Researcher: How does a small helical protein grip a sheet surface where hydrophobic side chains lie beside amides and an acid? It has to cover the greasy part without stranding polar groups away from water. That is the problem on bacterial Cas2, a CRISPR-associated endoribonuclease.

Target: MSDRATVISARQTYLVCYDIANDRRLKKVFKVCKNHGTHLQFSVFECDLTSRELTVLQRELKALIKQDEDQVIFVSLGPAEGRGDRVISSLGLPYSRFDAPCYVV

Starting minibinder, 76 residues: MTEAQRRFLELVGAGHLGRPEALAYYFIMSLAEQRAAVERALRRLLAKGRRSRRERQQVKYLRSMLRTVRAKEAAQ

Structure prediction before any mutation:
Amino acid sequence: MSDRATVISARQTYLVCYDIANDRRLKKVFKVCKNHGTHLQFSVFECDLTSRELTVLQRELKALIKQDEDQVIFVSLGPAEGRGDRVISSLGLPYSRFDAPCYVV
Amino acid sequence: MTEAQRRFLELVGAGHLGRPEALAYYFIMSLAEQRAAVERALRRLLAKGRRSRRERQQVKYLRSMLRTVRAKEAAQ
Repeated sequence: MSDRATVISARQTYLVCYDIANDRRLKKVFKVCKNHGTHLQFSVFECDLTSRELTVLQRELKALIKQDEDQVIFVSLGPAEGRGDRVISSLGLPYSRFDAPCYVV
Repeated sequence: MTEAQRRFLELVGAGHLGRPEALAYYFIMSLAEQRAAVERALRRLLAKGRRSRRERQQVKYLRSMLRTVRAKEAAQ
């Protein structure tokens, strides 16, 4: 069962939340996020990513945004296949919901 | 009330519903927590005698959020 646990930990779920001040940049950010995950609501995407894919997404967004006008937050929700279910069953709400790294790009 | 709900409600009260932090707190909640937080935020805003343009826009967004969470609950 260690192989299943290893595979599960290779892909993590992220919330990607953004506020982009310019309509042209907003359109580009939306398209990039659409390629990496699923649009939830507003400017929020749910993306199931490996660390490599996260690095690619962060790099693509960094190239698009203006640092002094725009904001992007990444919230790690833990393993994609085990997102909160096992931890919630054992401990209630997962601690990782609030300790998940938030990245302002 | 959970910490995520508290932080979300504080940000909505400050007019920041559309900010990434407010949305991040909201989307880490369970559906039940989301519904309760949206209902409480709506009650607080609608209880005001006068609402700013930003507050009126927040009411529209909160109603949309409530419809979405209720639809997700019904699909469970």

Modeller: Every structure and outcome here is computed rather than measured, by predicting the complex and scoring its interface.

Researcher: The first step is E33Y/M65L. Binder E33, in helix 3, has no stable target contact, while M65, in helix 4, rests against target F42. What happens?

Modeller: The pair is predicted to weaken binding, so the starting design stays. The variant has no reliable placement on the target. Leucine may fit F42 less well than the longer methionine, but either swap could be responsible.

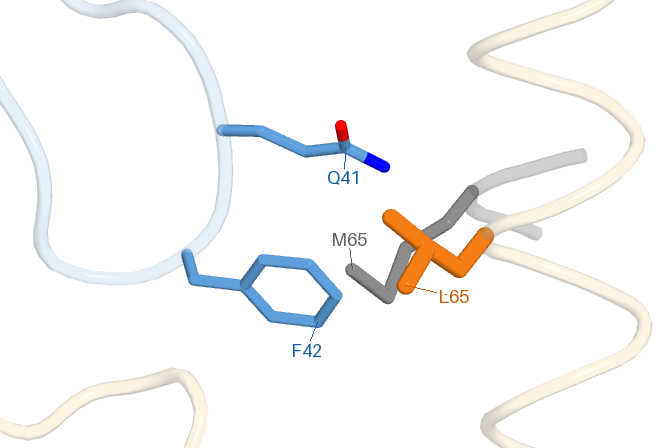
M65L near target Q41 and F42, with the old side chain gray, the new one orange and target residues blue. Here and below, any dashes link polar atoms that lie close in one sampled model; the description keeps to bonds found in a majority of the models.

Researcher: Next is F27L/I28Q, in binder helix 2. F27 lies against target L15, L40, Q41 and V44, and I28 grazes target L15, V75 and L77.

Modeller: This is inferior by the score, and its binding geometry is uncertain. Removing a ring and adding an amide plausibly leaves less nonpolar surface to cover the target's strands.

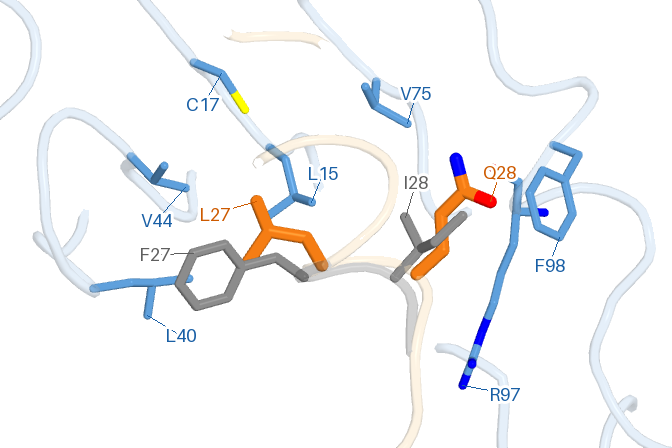
F27L/I28Q with target residues including L15, L40, V44 and V75.

Researcher: What about F27L alone, changing only the ring that meets target L15, L40, Q41 and V44?

Modeller: It is predicted to bind worse, with no dependable pose. This isolates binder position 27. Leucine is hydrophobic too, so the patch probably favors the size or flat shape of phenylalanine.

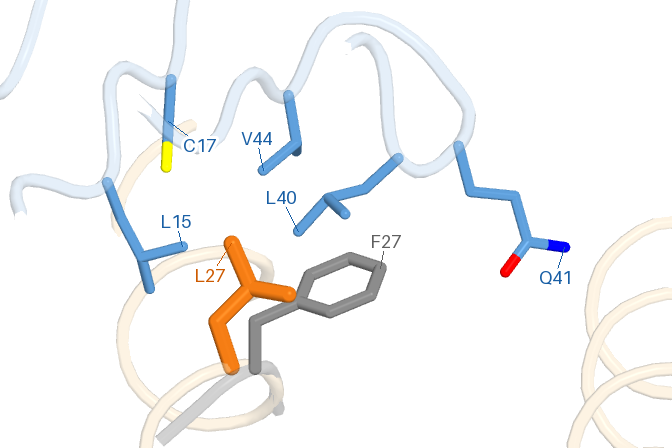
F27L beside target L15, C17, L40, Q41 and V44.

Researcher: And I28R/Y61M? Binder I28 skims target L15, V75 and L77, while Y61, in helix 4, just reaches target F42.

Modeller: Together they are predicted to destabilize the complex. The new contacts are unresolved. Arginine may bring charge too close to nonpolar residues, though the lost tyrosine could also matter.

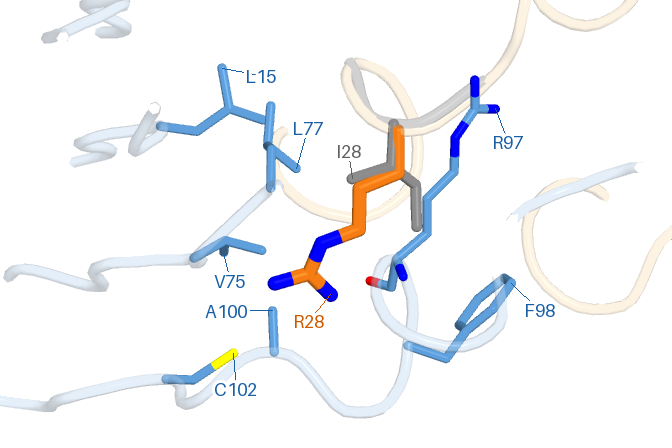
I28R with target residues including L15, V75, L77 and R97.

Researcher: Consider P20A/E33Q. Binder P20, in helix 2, nestles among target C17, Y18, D19, Q71 and I73, and E33 has no regular partner on the target.

Modeller: Predicted binding is weaker, and no pose is trustworthy. Alanine lacks proline's ring, so it may fill that spot poorly and leave the backbone freer. Its effect is not separated from that of E33Q.

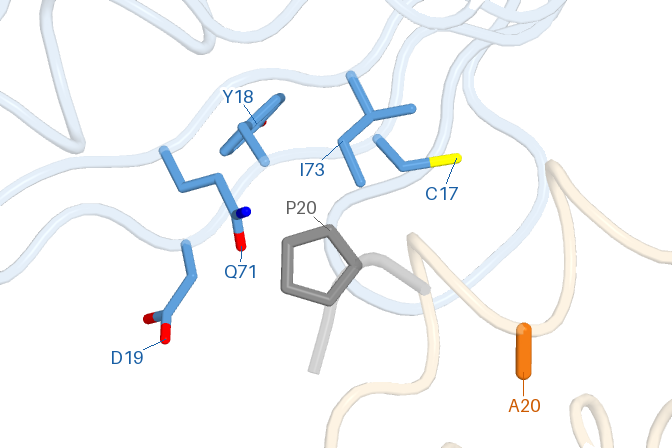
P20A among target C17, Y18, D19, Q71 and I73.

Researcher: How does P20A/F27L fare? It changes the binder's proline by target Y18 and I73 and its ring by target L15 and V44.

Modeller: By the score it is inferior to the start, and it cannot be placed reliably. F27L is unfavorable alone, so this says little about the alanine.

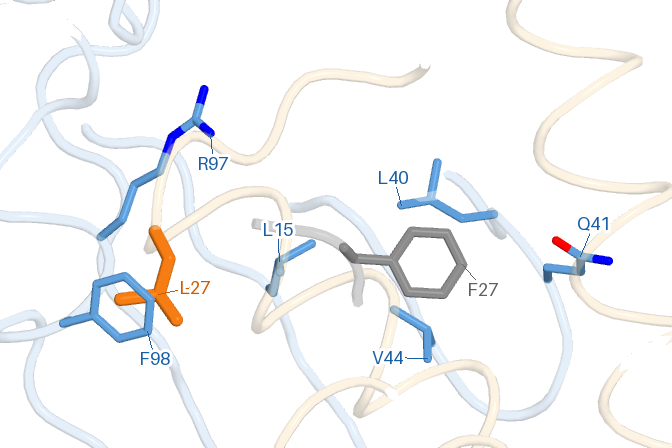
F27L with target residues including L15, L40, Q41 and V44.

Researcher: Then F27M/I28Y, replacing that same binder ring and the isoleucine that brushes target L15, V75 and L77?

Modeller: These swaps are predicted to weaken binding, leaving the pose in doubt. Neighboring side chains on a helix point about a hundred degrees apart, so a ring at 28 probably cannot stand in for one at 27.

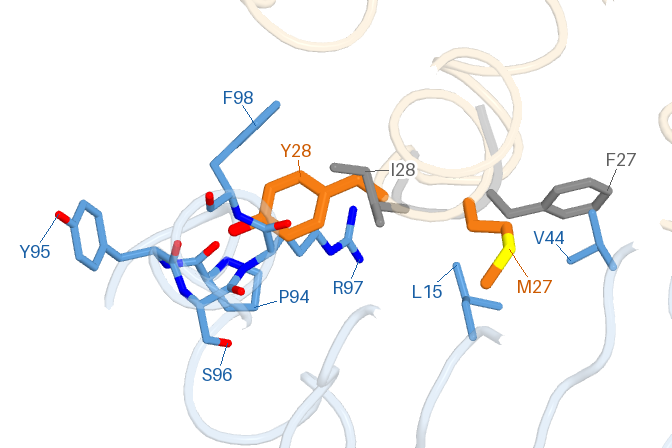
F27M/I28Y with target residues including L15, V44, Y95 and F98.

Researcher: The next step is R19K. Binder R19 sits in the loop before helix 2, with no lasting target contact.

Modeller: It is predicted to stabilize the complex and becomes the best design so far. The pose shifts, and binder K19 forms a salt bridge with target D19. Arginine is also positive, so the gain probably comes from geometry, with the shorter lysine presenting its charge better to the carboxylate.

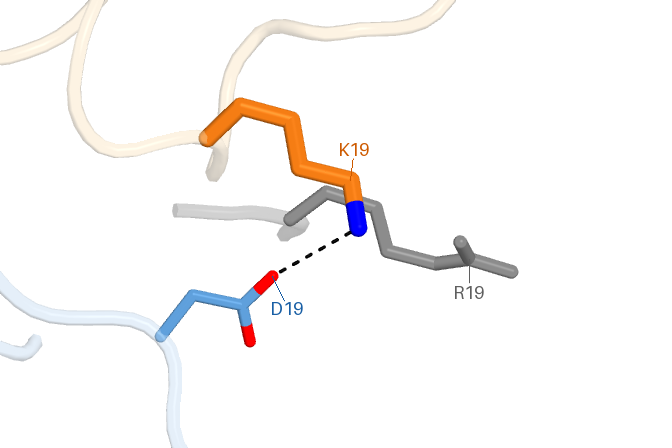
Binder swap R19K beside target D19.

Researcher: With K19 carried forward, what does L23G/S64P do? Binder L23, in helix 2, leans on target F42 and V44, and S64, in helix 4, lightly touches target Q41.

Modeller: It is predicted to bind far worse, with no credible pose. Glycine removes a hydrophobic side chain, and both glycine and proline tend to disrupt helices, so packing and fold may both suffer.

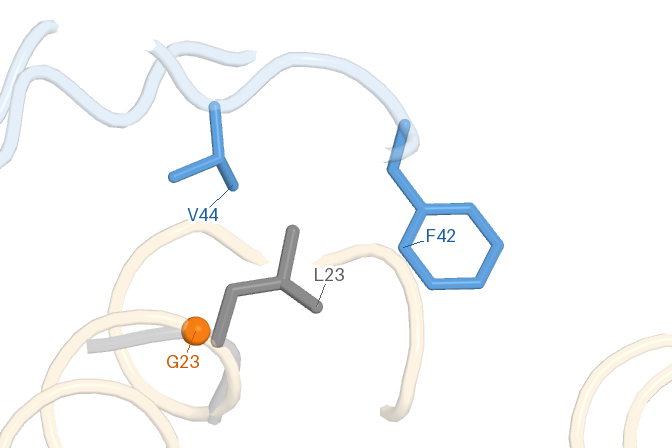
L23G beside target F42 and V44.

Researcher: What of P20A/F27D? Binder P20 occupies the spot around target C17 and I73, and F27 covers the patch around target L15 and L40.

Modeller: The pair is predicted to destabilize the complex greatly. There are no reliable contacts to inspect, but pulling aspartate out of water onto a mostly nonpolar patch should be costly, whatever alanine contributes.

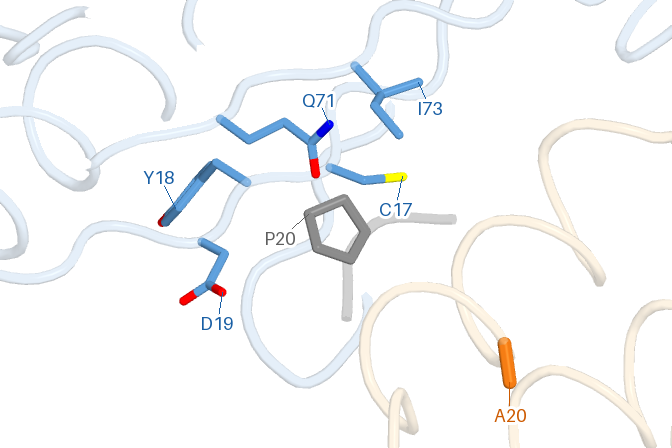
P20A with target C17, Y18, D19, Q71 and I73.

Researcher: And F27L alone, now that the binder has K19? The ring still meets target L15, L40, Q41 and V44.

Modeller: It is far inferior by the score to the best design so far, and its placement is uncertain. The lysine apparently cannot make up for the missing ring.

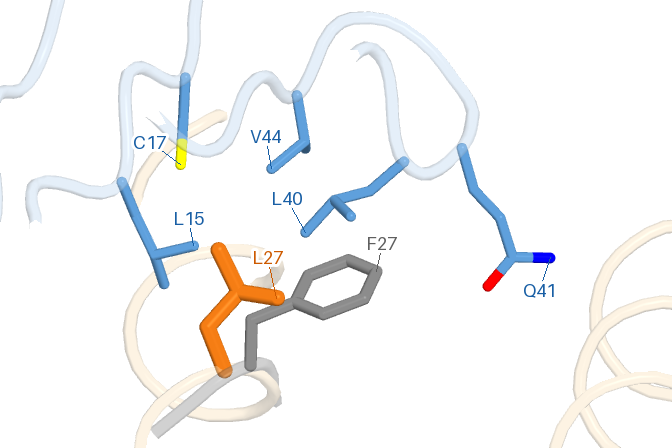
F27L near target L15, C17, L40, Q41 and V44.

Researcher: Next comes A24S/I28P, in binder helix 2. A24 grazes target L15, C17 and V75, and I28 now rests on target R86.

Modeller: This is predicted to weaken binding sharply, and no clear pose emerges. Proline within a helix breaks a backbone hydrogen bond, which could displace the adjacent binder F27. Serine also adds a hydroxyl near nonpolar residues.

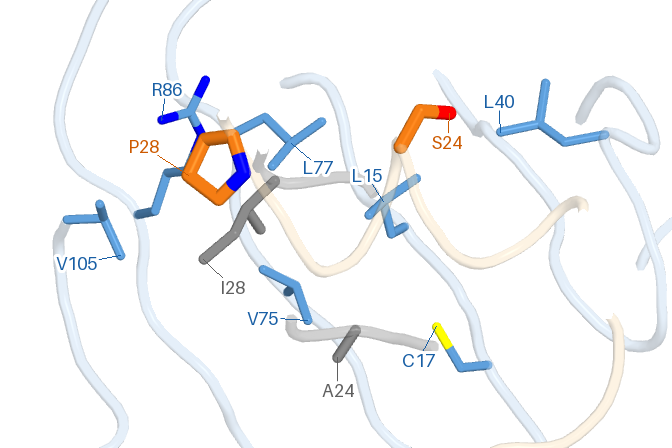
A24S/I28P with target residues including L15, C17, V75 and R86.

Researcher: What happens with P20A/A71E? Binder P20 still meets target C17, Y18, D19, Q71 and I73, while A71, in helix 4, makes no consistent target contact.

Modeller: The pair is much inferior by the score, and its contacts are uncertain. Every variant with P20A has now fallen behind, which points toward the proline, although a second swap accompanies it each time.

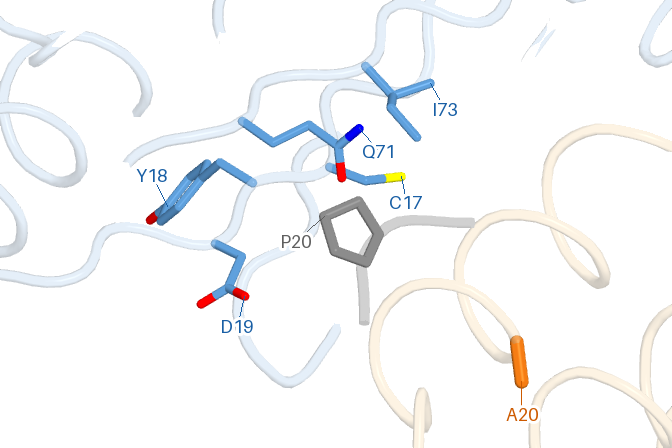
P20A beside target C17, Y18, D19, Q71 and I73.

Researcher: How about L23F/I28V? Binder L23 contacts target F42 and V44, and I28 contacts target R86.

Modeller: The variant is predicted to bind much worse, without a dependable arrangement. A rigid ring may crowd position 23, or valine may give up reach and helix stability. The pair cannot distinguish these explanations.

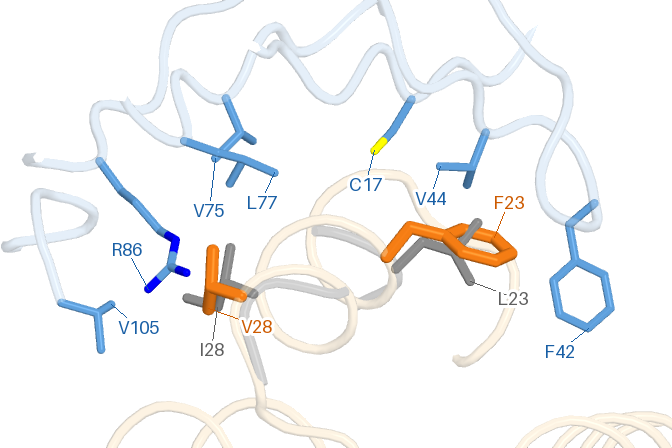
L23F/I28V with target residues including F42, V44, V75 and R86.

Researcher: And L23M/S64E? It replaces the same binder leucine by target F42 and V44, along with the serine that skims target Q41.

Modeller: This is predicted to strengthen binding, so both swaps join K19 in the best design so far. Binder M23 keeps leucine's two partners, while E64 has no stable target contact. The pose moves, and binder T68 loses its hydrogen bond to target Q41. Flexible, unbranched methionine may settle better against F42 and V44, but neither swap is isolated.

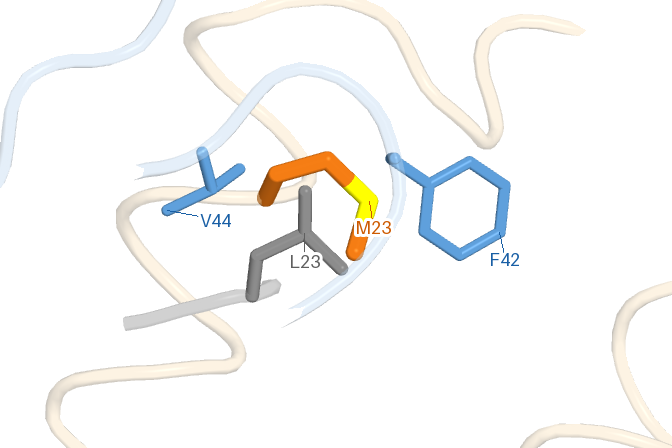
L23M beside target F42 and V44.

Researcher: From there, what does F27D do alone? Binder F27 continues to cover target L15, L40, Q41 and V44.

Modeller: It is predicted to destabilize the complex severely, and no pose can be trusted. Aspartate probably pays twice, removing a broad hydrophobic face and placing a charge where none of those four residues can balance it.

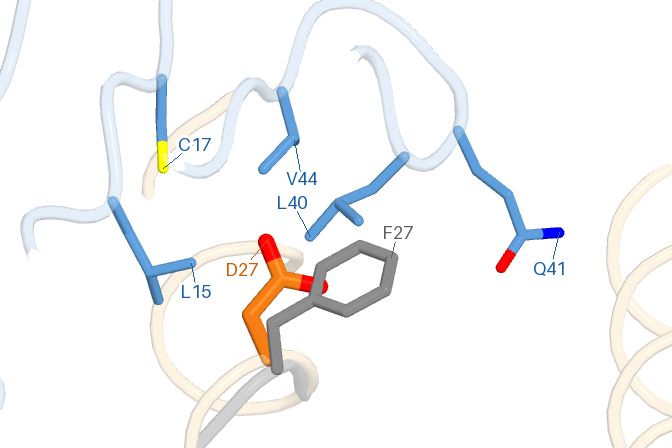
F27D with target L15, C17, L40, Q41 and V44.

Researcher: Take P20D/F27I, changing the binder's proline near target D19 and I73 and its phenylalanine near target L15 and V44.

Modeller: The result is predicted to bind far worse, with its placement unresolved. The new aspartate could repel target D19, and isoleucine, like leucine, may be unable to match the ring's coverage.

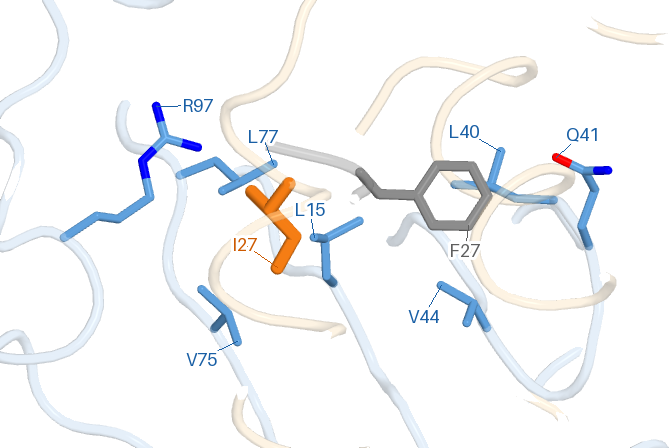
F27I with target residues including L15, L40, Q41 and V44.

Researcher: What about R7M? Binder R7, in helix 1, has no persistent contact with the target.

Modeller: Predicted binding is about unchanged, so the best design so far keeps R7. The pose shifts, but methionine finds no regular partner either, suggesting that this position contributes little to the interface.

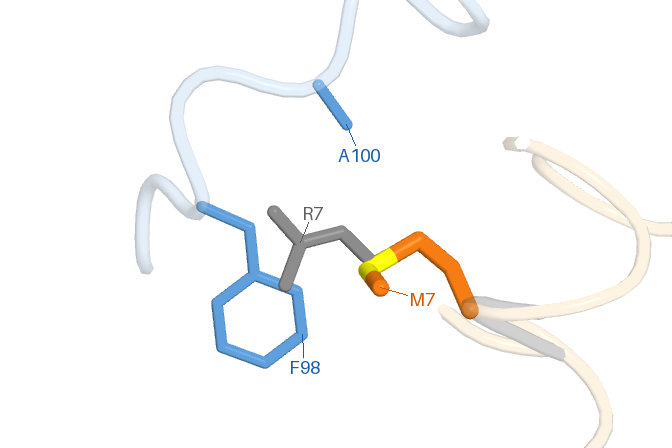
R7M with target F98 and A100.

Researcher: And Y61D/E64S, in binder helix 4? Y61 now lies against target F42, and E64 has no lasting target contact.

Modeller: The pair is superior by the score and is carried forward. The binder repositions, with D61 still against target F42 and the restored S64 lacking a stable partner. The contacts do not explain the gain, and neither swap can take the credit alone.

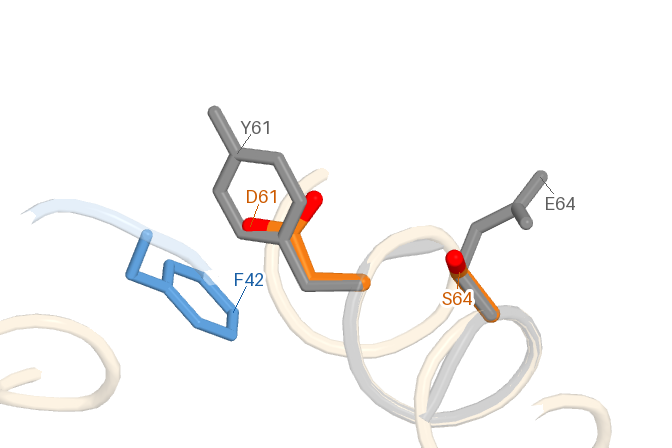
Y61D/E64S with target F42.

Researcher: Which design ranks highest overall?

Modeller: That one, which differs from the start by R19K/L23M/Y61D. It is predicted to bind far better than the start, and its interface is modelled with confidence.

Final minibinder: MTEAQRRFLELVGAGHLGKPEAMAYYFIMSLAEQRAAVERALRRLLAKGRRSRRERQQVKDLRSMLRTVRAKEAAQ

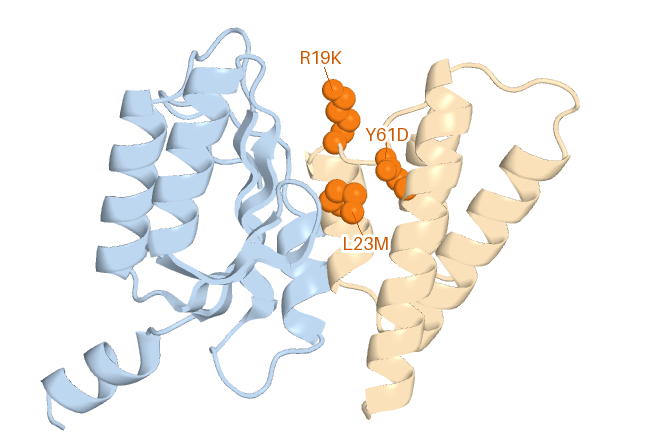
The whole final complex, with the target pale blue, the binder pale orange and the side chains changed by R19K/L23M/Y61D as orange spheres.

Researcher: So what does this target want from a binder?

Modeller: The predictions favor a closely fitted hydrophobic face on binder helix 2. The clearest case is phenylalanine at 27, over target L15, L40, Q41 and V44. Paired swaps also support proline at 20, among target C17, Y18, D19, Q71 and I73, and a flexible nonpolar chain such as methionine at 23, against target F42 and V44. Beside that face, they favor lysine at binder position 19 to pair with target D19. Around it, binder L17, D61 and M65 meet target F42, binder Y25 meets target L91, and binder T68 meets target Q41, though the preferred chemistry at those positions is less certain.

The predictions disfavor leucine or aspartate at 27. With the caution due to paired swaps, they also disfavor replacing P20 or I28, putting glycine or a bulky ring at 23, and introducing proline within the contacting helices.